An antibody Fv against a DUF2849 domain-containing protein

The surface this antibody covers, on a DUF2849 domain-containing protein from Alphaproteobacteria, is formed by a pair of strands, the acidic turn between them, and a neighbouring loop and helix. The structures are computed, and every outcome reflects a prediction about the interface rather than a measured affinity.

Target sequence: MTLQVYTASLLKEGLVAYLCIDTEGSYWSTDLNKAATAETDQAETLKSLAEQAERENIVIAAYAVDVELTENGTRPLENRERIRAYGPTITLPQSSDTKQAIVRAA

Starting Fv: VH: QVQLQQSGAELVKPGASVKLSCKASGYTFTDHGMYWVKQRPGQGLEWIGEIVIRYDWKNFNEKFKSKATLTVDKSSSTAYMQLSSLTSEDSAVYYCTRGPFGAYWGQGTLVTVSA VL: DIQMTQSPASLSVSVGETVTITCRASENIDNKLAWYQQKQGKSPQLLVYAASNLYDGVPSRFSGSGSGTQYSLKINSLQSEDFGSYYCQHKDDLRSTFGGGTKLEIK

Numbering runs sequentially along each chain, without an antibody scheme. At the outset, heavy-chain CDR-H2 supplies most contacts: Val52 lies against target Ile21, Asp22 and Thr23, while Tyr55 and Trp57 bridge from target Ile21 to the helix. Heavy-chain Lys65 forms a salt bridge with target Glu39, and light-chain Asp93 hydrogen bonds to target Tyr27. Each design is built from and compared with the best so far, the reference.

With heavy-chain p.Asp31Arg + p.Tyr55Trp, the design ranks far lower. Asp31 in CDR-H1 only grazes the target's turn, but Tyr55 rests on target Ile21, Gly25, Ser26 and Leu49 and hydrogen bonds to the Ser26 backbone. Disturbing that fit is the likelier cause, although the variant has no reliable pose and the swaps cannot be separated.

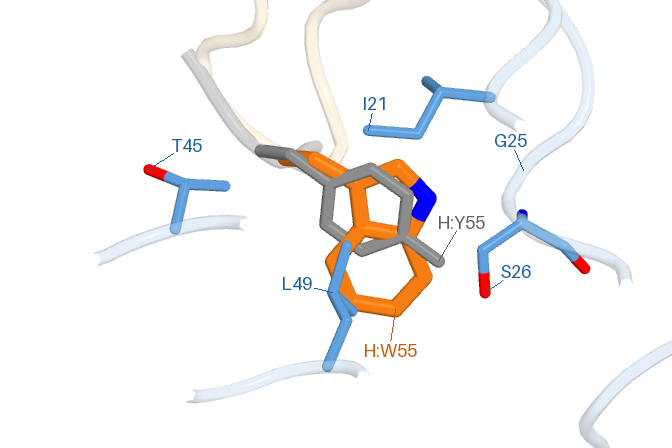
Heavy-chain p.Tyr55Trp, with the old side chain gray, the new one orange, and target residues including Ile21, Ser26 and Leu49 blue. These views use one predicted model apiece and draw its polar contacts as dashes; some don't hold up in repeat predictions, and the text doesn't count them.

Heavy-chain p.Gly33Ser + light-chain p.Asp93Asn is predicted to diminish binding. Ser33 in CDR-H1 settles against target Thr23, and Asn93 in CDR-L3 trades the bond to target Tyr27 for bonds to the backbone of Ile21 and Lys34. Meanwhile, heavy-chain Val52 loses target Thr23 and heavy-chain Tyr55 loses its hydrogen bond. These losses may outweigh the gains, and neither swap is kept.

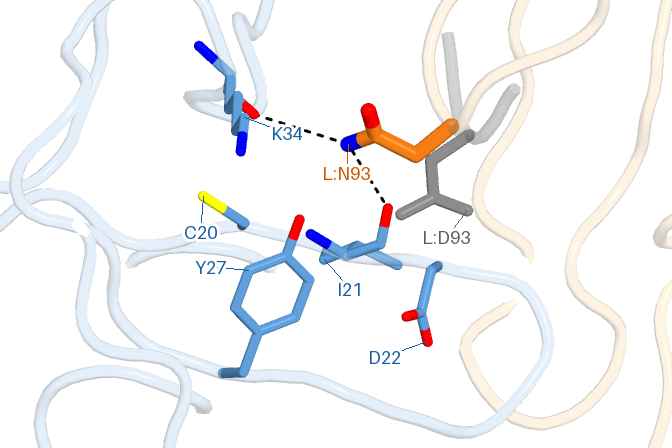
Light-chain p.Asp93Asn beside target Ile21, Asp22, Tyr27 and Lys34.

Computed binding is about unchanged by heavy-chain p.Asp56Gly. Either residue only brushes target Gln42, so this CDR-H2 side chain seems to contribute little despite its well-engaged neighbours. The starting Fv remains the reference.

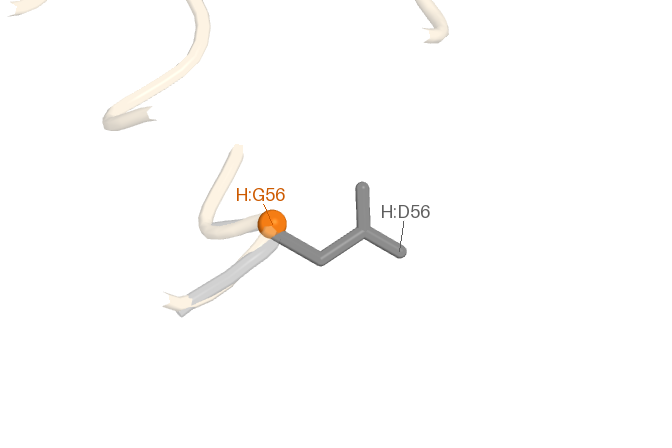
Heavy-chain p.Asp56Gly, with no target residue near enough to draw.

Heavy-chain p.Trp57Phe ranks higher and becomes the reference. The smaller ring gives up target Thr37 but retains Ile21, Ala36, Ala38, Gln42, Thr45 and Leu46. Heavy-chain Lys58 now leans on target Gln42, while heavy-chain Val52 loses target Thr23. A phenyl ring probably fits this largely nonpolar patch more comfortably than an indole.

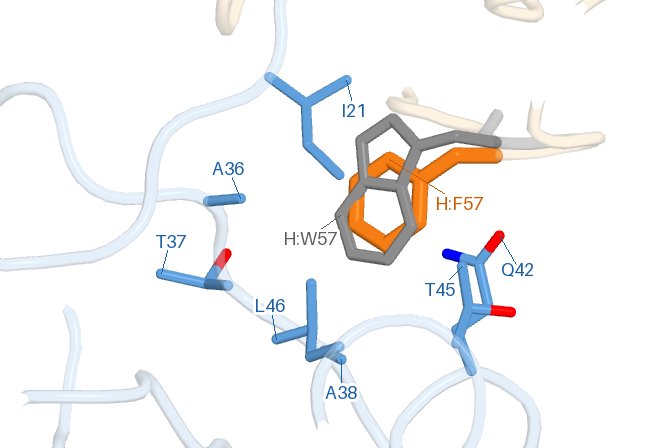
Heavy-chain p.Trp57Phe among target Ile21, Ala36, Gln42, Thr45 and Leu46.

In CDR-H3, heavy-chain p.Pro100Lys is expected to enhance affinity and is carried forward. Proline makes no lasting contact, whereas lysine just reaches target Asp22. No salt bridge appears, so attraction to the acidic turn, or a loop freed from proline's constraint, is only an inference.

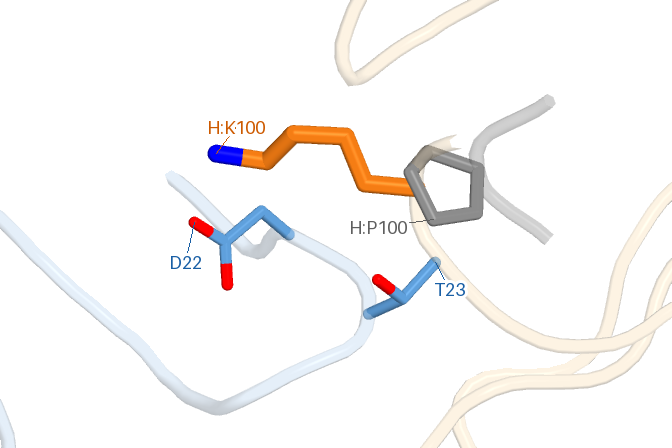
Heavy-chain p.Pro100Lys near target Asp22 and Thr23.

With heavy-chain p.Lys100Ala, computed binding goes down, so lysine stays. A glancing contact with target Thr23 replaces the one with Asp22. Alanine also lacks proline's constraint, which suggests that lysine's charge or reach is what matters.

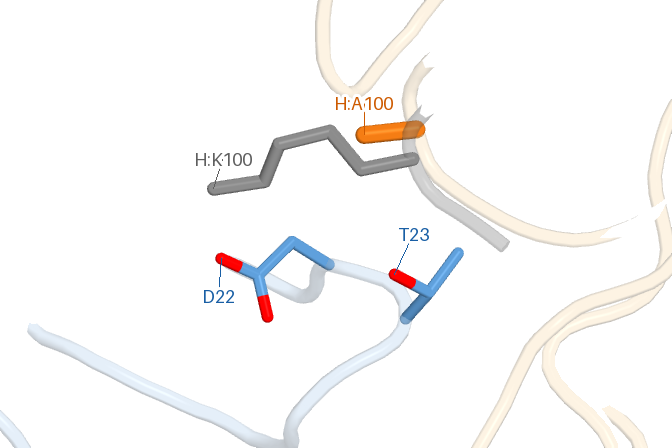
Heavy-chain p.Lys100Ala near target Asp22 and Thr23.

The design carrying heavy-chain p.Asp31Asn + p.Tyr55Arg ranks far lower and yields no dependable pose. Asp31 is peripheral in the reference, while Tyr55 covers target Ile21 and Leu49. A flexible, charged arginine plausibly suits those aliphatic side chains poorly, though its effect is not isolated.

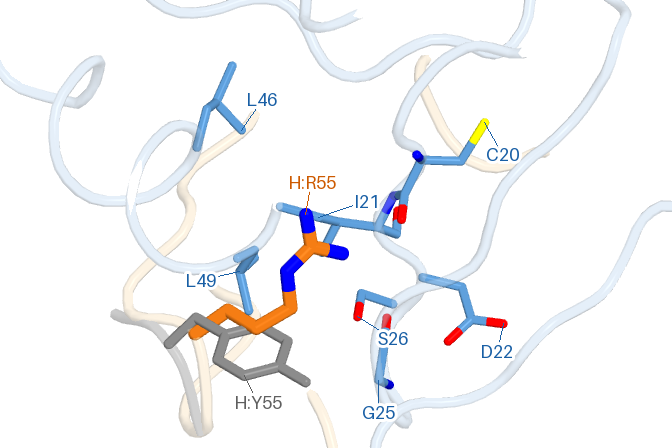
Heavy-chain p.Tyr55Arg laid onto the reference pose, with target Ile21, Gly25, Ser26 and Leu49.

Light-chain p.Lys32Glu + p.Asp93Asn is predicted to boost binding, and both swaps enter the reference. Position 32 in CDR-L1 has no stable contact before or after. Asn93 removes a negative charge beside target Asp22 and bonds to the backbone of Ile21 and Lys34, this time keeping the Tyr27 bond too. An amide can donate hydrogen bonds where a carboxylate cannot, which is an attractive explanation. Still, the same swap ranks lower alongside heavy-chain Ser33 in the starting Fv, so it cannot take sole credit.

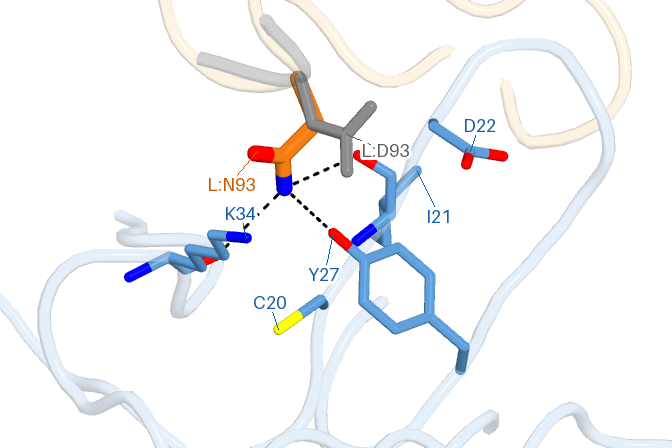
Light-chain p.Asp93Asn with target Cys20, Ile21, Asp22, Tyr27 and Lys34.

Heavy-chain p.Phe57Met is expected to reduce affinity sharply. Methionine holds on to target Ile21 but loses Ala36, Gln42, Thr45 and Leu46. The hydrogen bonds from heavy-chain Tyr55 and Lys58 to target Ser26 and Gln42 also go, as does the salt bridge to Glu39. Hydrophobicity alone seems insufficient here, and the rigid ring may seat the whole loop.

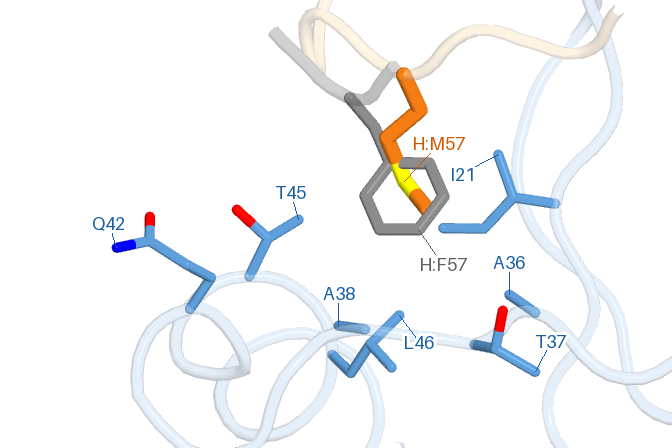
Heavy-chain p.Phe57Met among target Ile21, Ala36, Gln42 and Leu46.

After heavy-chain p.Asp56Arg + p.Phe57Val, computed binding goes far down. There is no trustworthy pose to inspect, but a short, branched valine is unlikely to span from target Ile21 to the helix as phenylalanine does. Arginine, replacing a residue that only skims target Gln42, may add its own penalty.

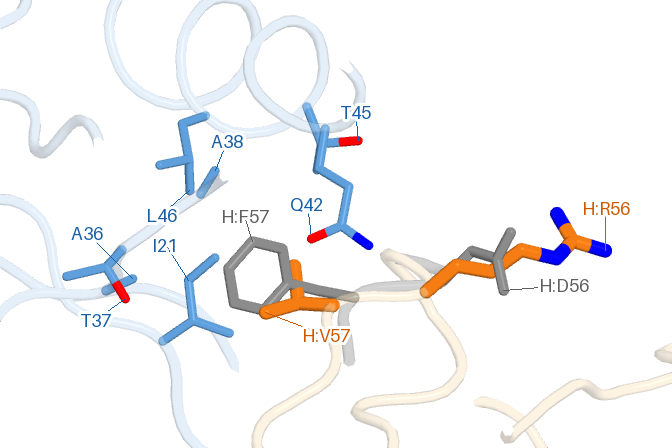
Heavy-chain p.Asp56Arg + p.Phe57Val with target Ile21, Gln42, Thr45 and Leu46.

Heavy-chain p.Phe57Gln + p.Lys58His also ranks far lower, and its placement is uncertain. Glutamine offers a polar amide to the patch that the ring covers. Lys58 bonds to target Gln42 through its backbone, which histidine could in principle do too, so suspicion falls mainly on losing the ring.

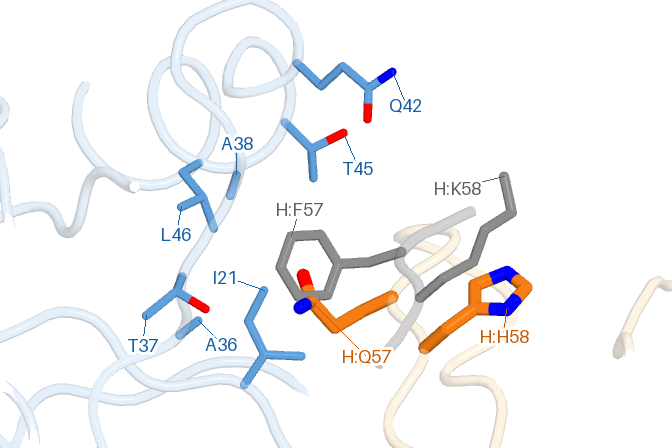
Heavy-chain p.Phe57Gln + p.Lys58His with target Ile21, Ala36, Gln42 and Leu46.

Heavy-chain p.Gly33His + p.Phe57Gln is predicted to diminish binding greatly. The Fv adopts a different pose in which neither new residue steadily meets the target. The missing ring, added bulk near target Thr23, or both could be responsible. The reference keeps Gly33 and Phe57.

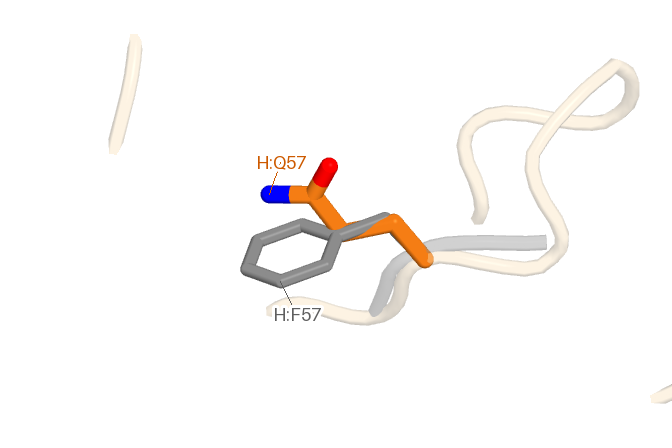
Heavy-chain p.Phe57Gln, with the old binder laid onto the new pose and no target residue near enough to draw.

With heavy-chain p.Gly33Ser + p.Tyr55Phe, the design ranks about level and is not adopted. Phe55 preserves the packing against target Ile21, Gly25, Ser26 and Leu49 but has no hydroxyl to bond with Ser26. Ser33 lies against target Thr23 and makes a backbone-to-backbone bond with it, while heavy-chain Val52 loses target Asp22. The ring may matter more than the hydroxyl, though serine could be masking a cost.

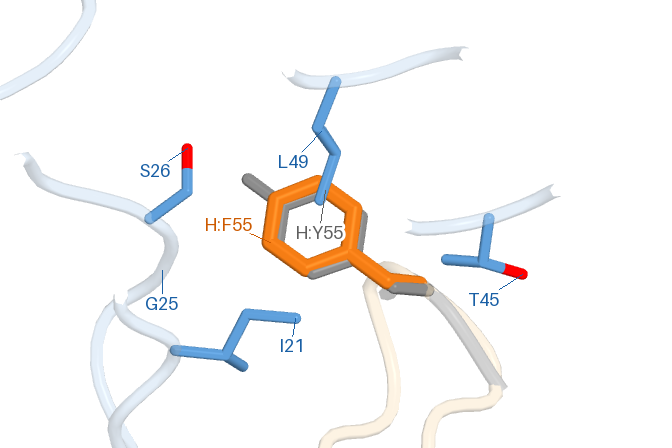
Heavy-chain p.Tyr55Phe beside target Ile21, Gly25, Ser26 and Leu49.

Light-chain p.Asn93Trp sends computed binding steeply down. Tryptophan still contacts target Asp22, but the hydrogen bonds to Ile21, Tyr27 and Lys34 disappear. New packing between light-chain Leu94 and target Ala35 evidently does not compensate, suggesting that this site favors a compact polar group over bulk.

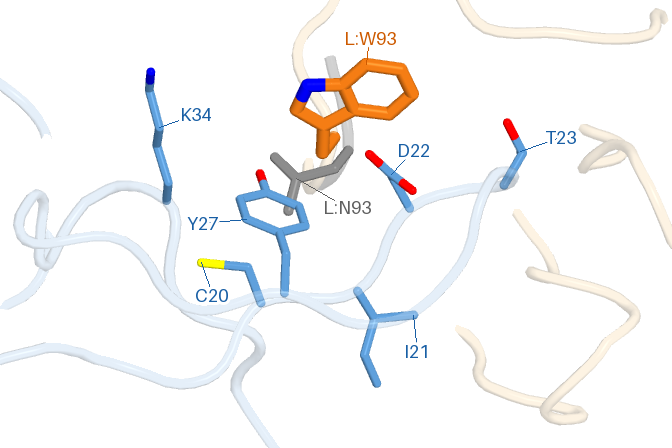
Light-chain p.Asn93Trp beside target Ile21, Asp22, Tyr27 and Lys34.

Heavy-chain p.Arg54Lys + light-chain p.Leu94Ile is expected to enhance affinity, and this design becomes the reference. Lys54 keeps a positive charge near target Glu24 and also brushes Gly25. Ile94 exchanges leucine's packing against target Lys34 for faint contacts with Asn33, Ala35, Thr37, Leu69 and Thr74. Elsewhere, heavy-chain Gly33 gains a backbone-to-backbone bond with target Thr23. The Fv may settle a little differently, but the local contacts do not clearly explain the gain or assign it to either swap.

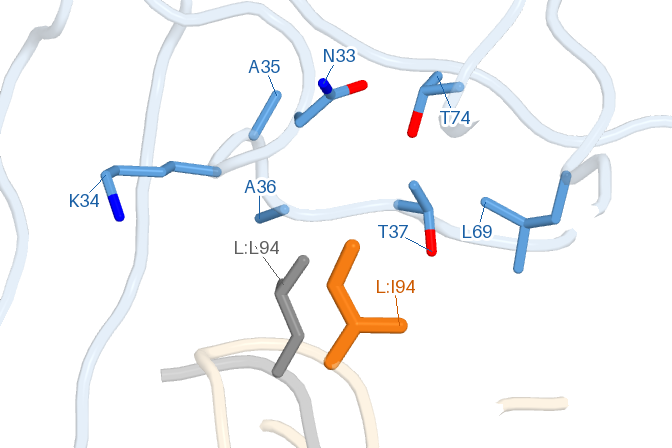
Light-chain p.Leu94Ile among target Asn33, Lys34, Ala35, Thr37, Leu69 and Thr74.

Heavy-chain p.Asp31Lys leaves predicted binding essentially where it is, and Asp31 is retained. Both side chains merely skim target Thr23 and Glu24. Reversing the charge near a glutamate brings no evident benefit, presumably because this position is too peripheral.

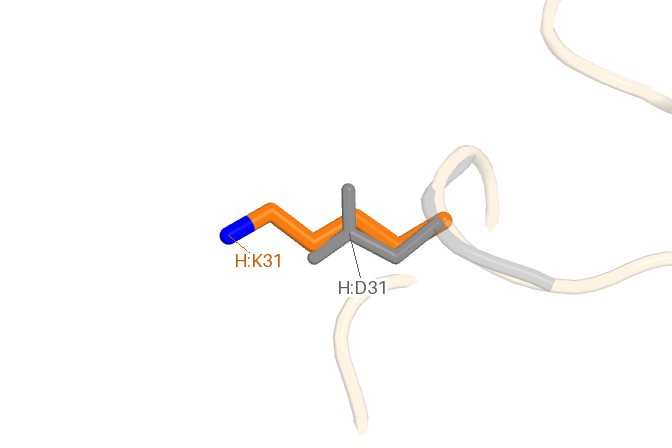
Heavy-chain p.Asp31Lys, with no target residue near enough to draw.

The design with heavy-chain p.Gly33Arg ranks far lower. Arginine contacts target Asp22 and Thr23 and bonds to the Ile21 backbone, but glycine's backbone bond to Thr23 is gone. Heavy-chain Val52 also loses target Asp22, and heavy-chain Tyr55 loses a bond to target Ser26. The long side chain probably disturbs the close fit around the turn despite its complementary charge.

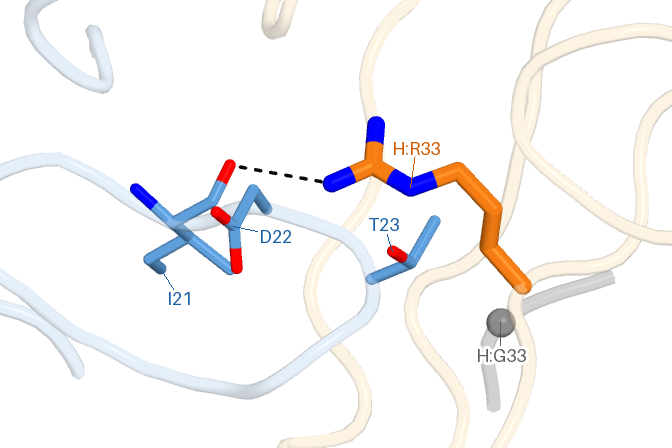
Heavy-chain p.Gly33Arg beside target Ile21, Asp22 and Thr23.

On its own, heavy-chain p.Tyr55Trp is expected to reduce affinity greatly. The indole keeps tyrosine's packing partners and adds target Thr45, but forfeits the hydrogen bonds to Ser26. Heavy-chain Lys100 gains a backbone bond to target Thr23, while heavy-chain Val52 loses target Asp22. Since phenylalanine is tolerated without the hydroxyl, at least alongside heavy-chain Ser33, the indole's size or shape is probably part of the problem.

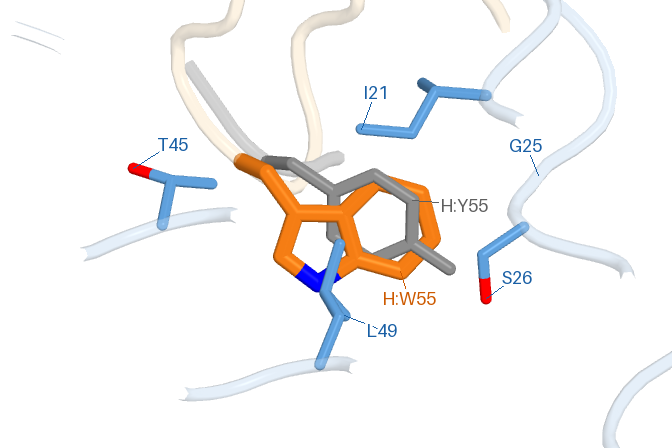
Heavy-chain p.Tyr55Trp with target Ile21, Gly25, Ser26, Thr45 and Leu49.

The best design combines heavy-chain p.Arg54Lys + p.Trp57Phe + p.Pro100Lys with light-chain p.Lys32Glu + p.Asp93Asn + p.Leu94Ile. It ranks far higher than the starting Fv, and its interface is predicted with confidence.

Final Fv: VH: QVQLQQSGAELVKPGASVKLSCKASGYTFTDHGMYWVKQRPGQGLEWIGEIVIKYDFKNFNEKFKSKATLTVDKSSSTAYMQLSSLTSEDSAVYYCTRGKFGAYWGQGTLVTVSA VL: DIQMTQSPASLSVSVGETVTITCRASENIDNELAWYQQKQGKSPQLLVYAASNLYDGVPSRFSGSGSGTQYSLKINSLQSEDFGSYYCQHKDNIRSTFGGGTKLEIK

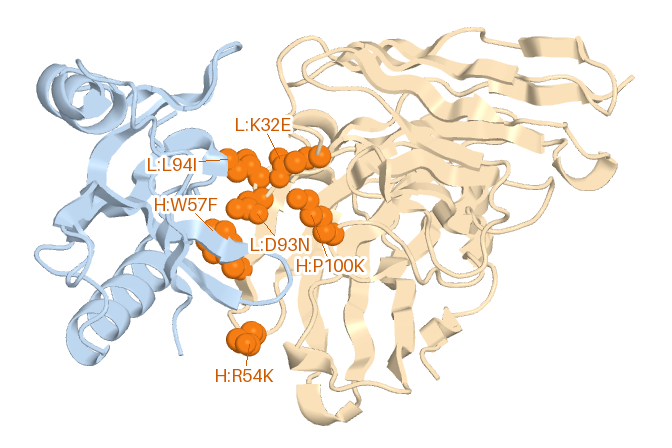
The whole final complex, with the target pale blue, the binder pale orange, and side chains that differ from the start as orange spheres.

Against this target, the predictions favor single-ring aromatics around target Ile21: phenylalanine at heavy-chain 57, reaching Ala36 and the helix, and tyrosine at heavy-chain 55, covering Leu49 and bonding to Ser26. Heavy-chain Val52, the Lys58 backbone and Lys65 support them. Around the acidic turn, the predictions favor a very small residue at heavy-chain 33, lysine at heavy-chain 100, and a compact hydrogen-bonding side chain at light-chain 93. Asparagine there, light-chain Glu32 and Ile94, and heavy-chain Lys54 are supported only as parts of paired swaps. Heavy-chain 31 and 56 appear to offer little leverage. The changes to avoid are nonaromatic residues at heavy-chain 57, tryptophan and probably arginine at heavy-chain 55, and bulk at heavy-chain 33 or light-chain 93, even when it brings new contacts.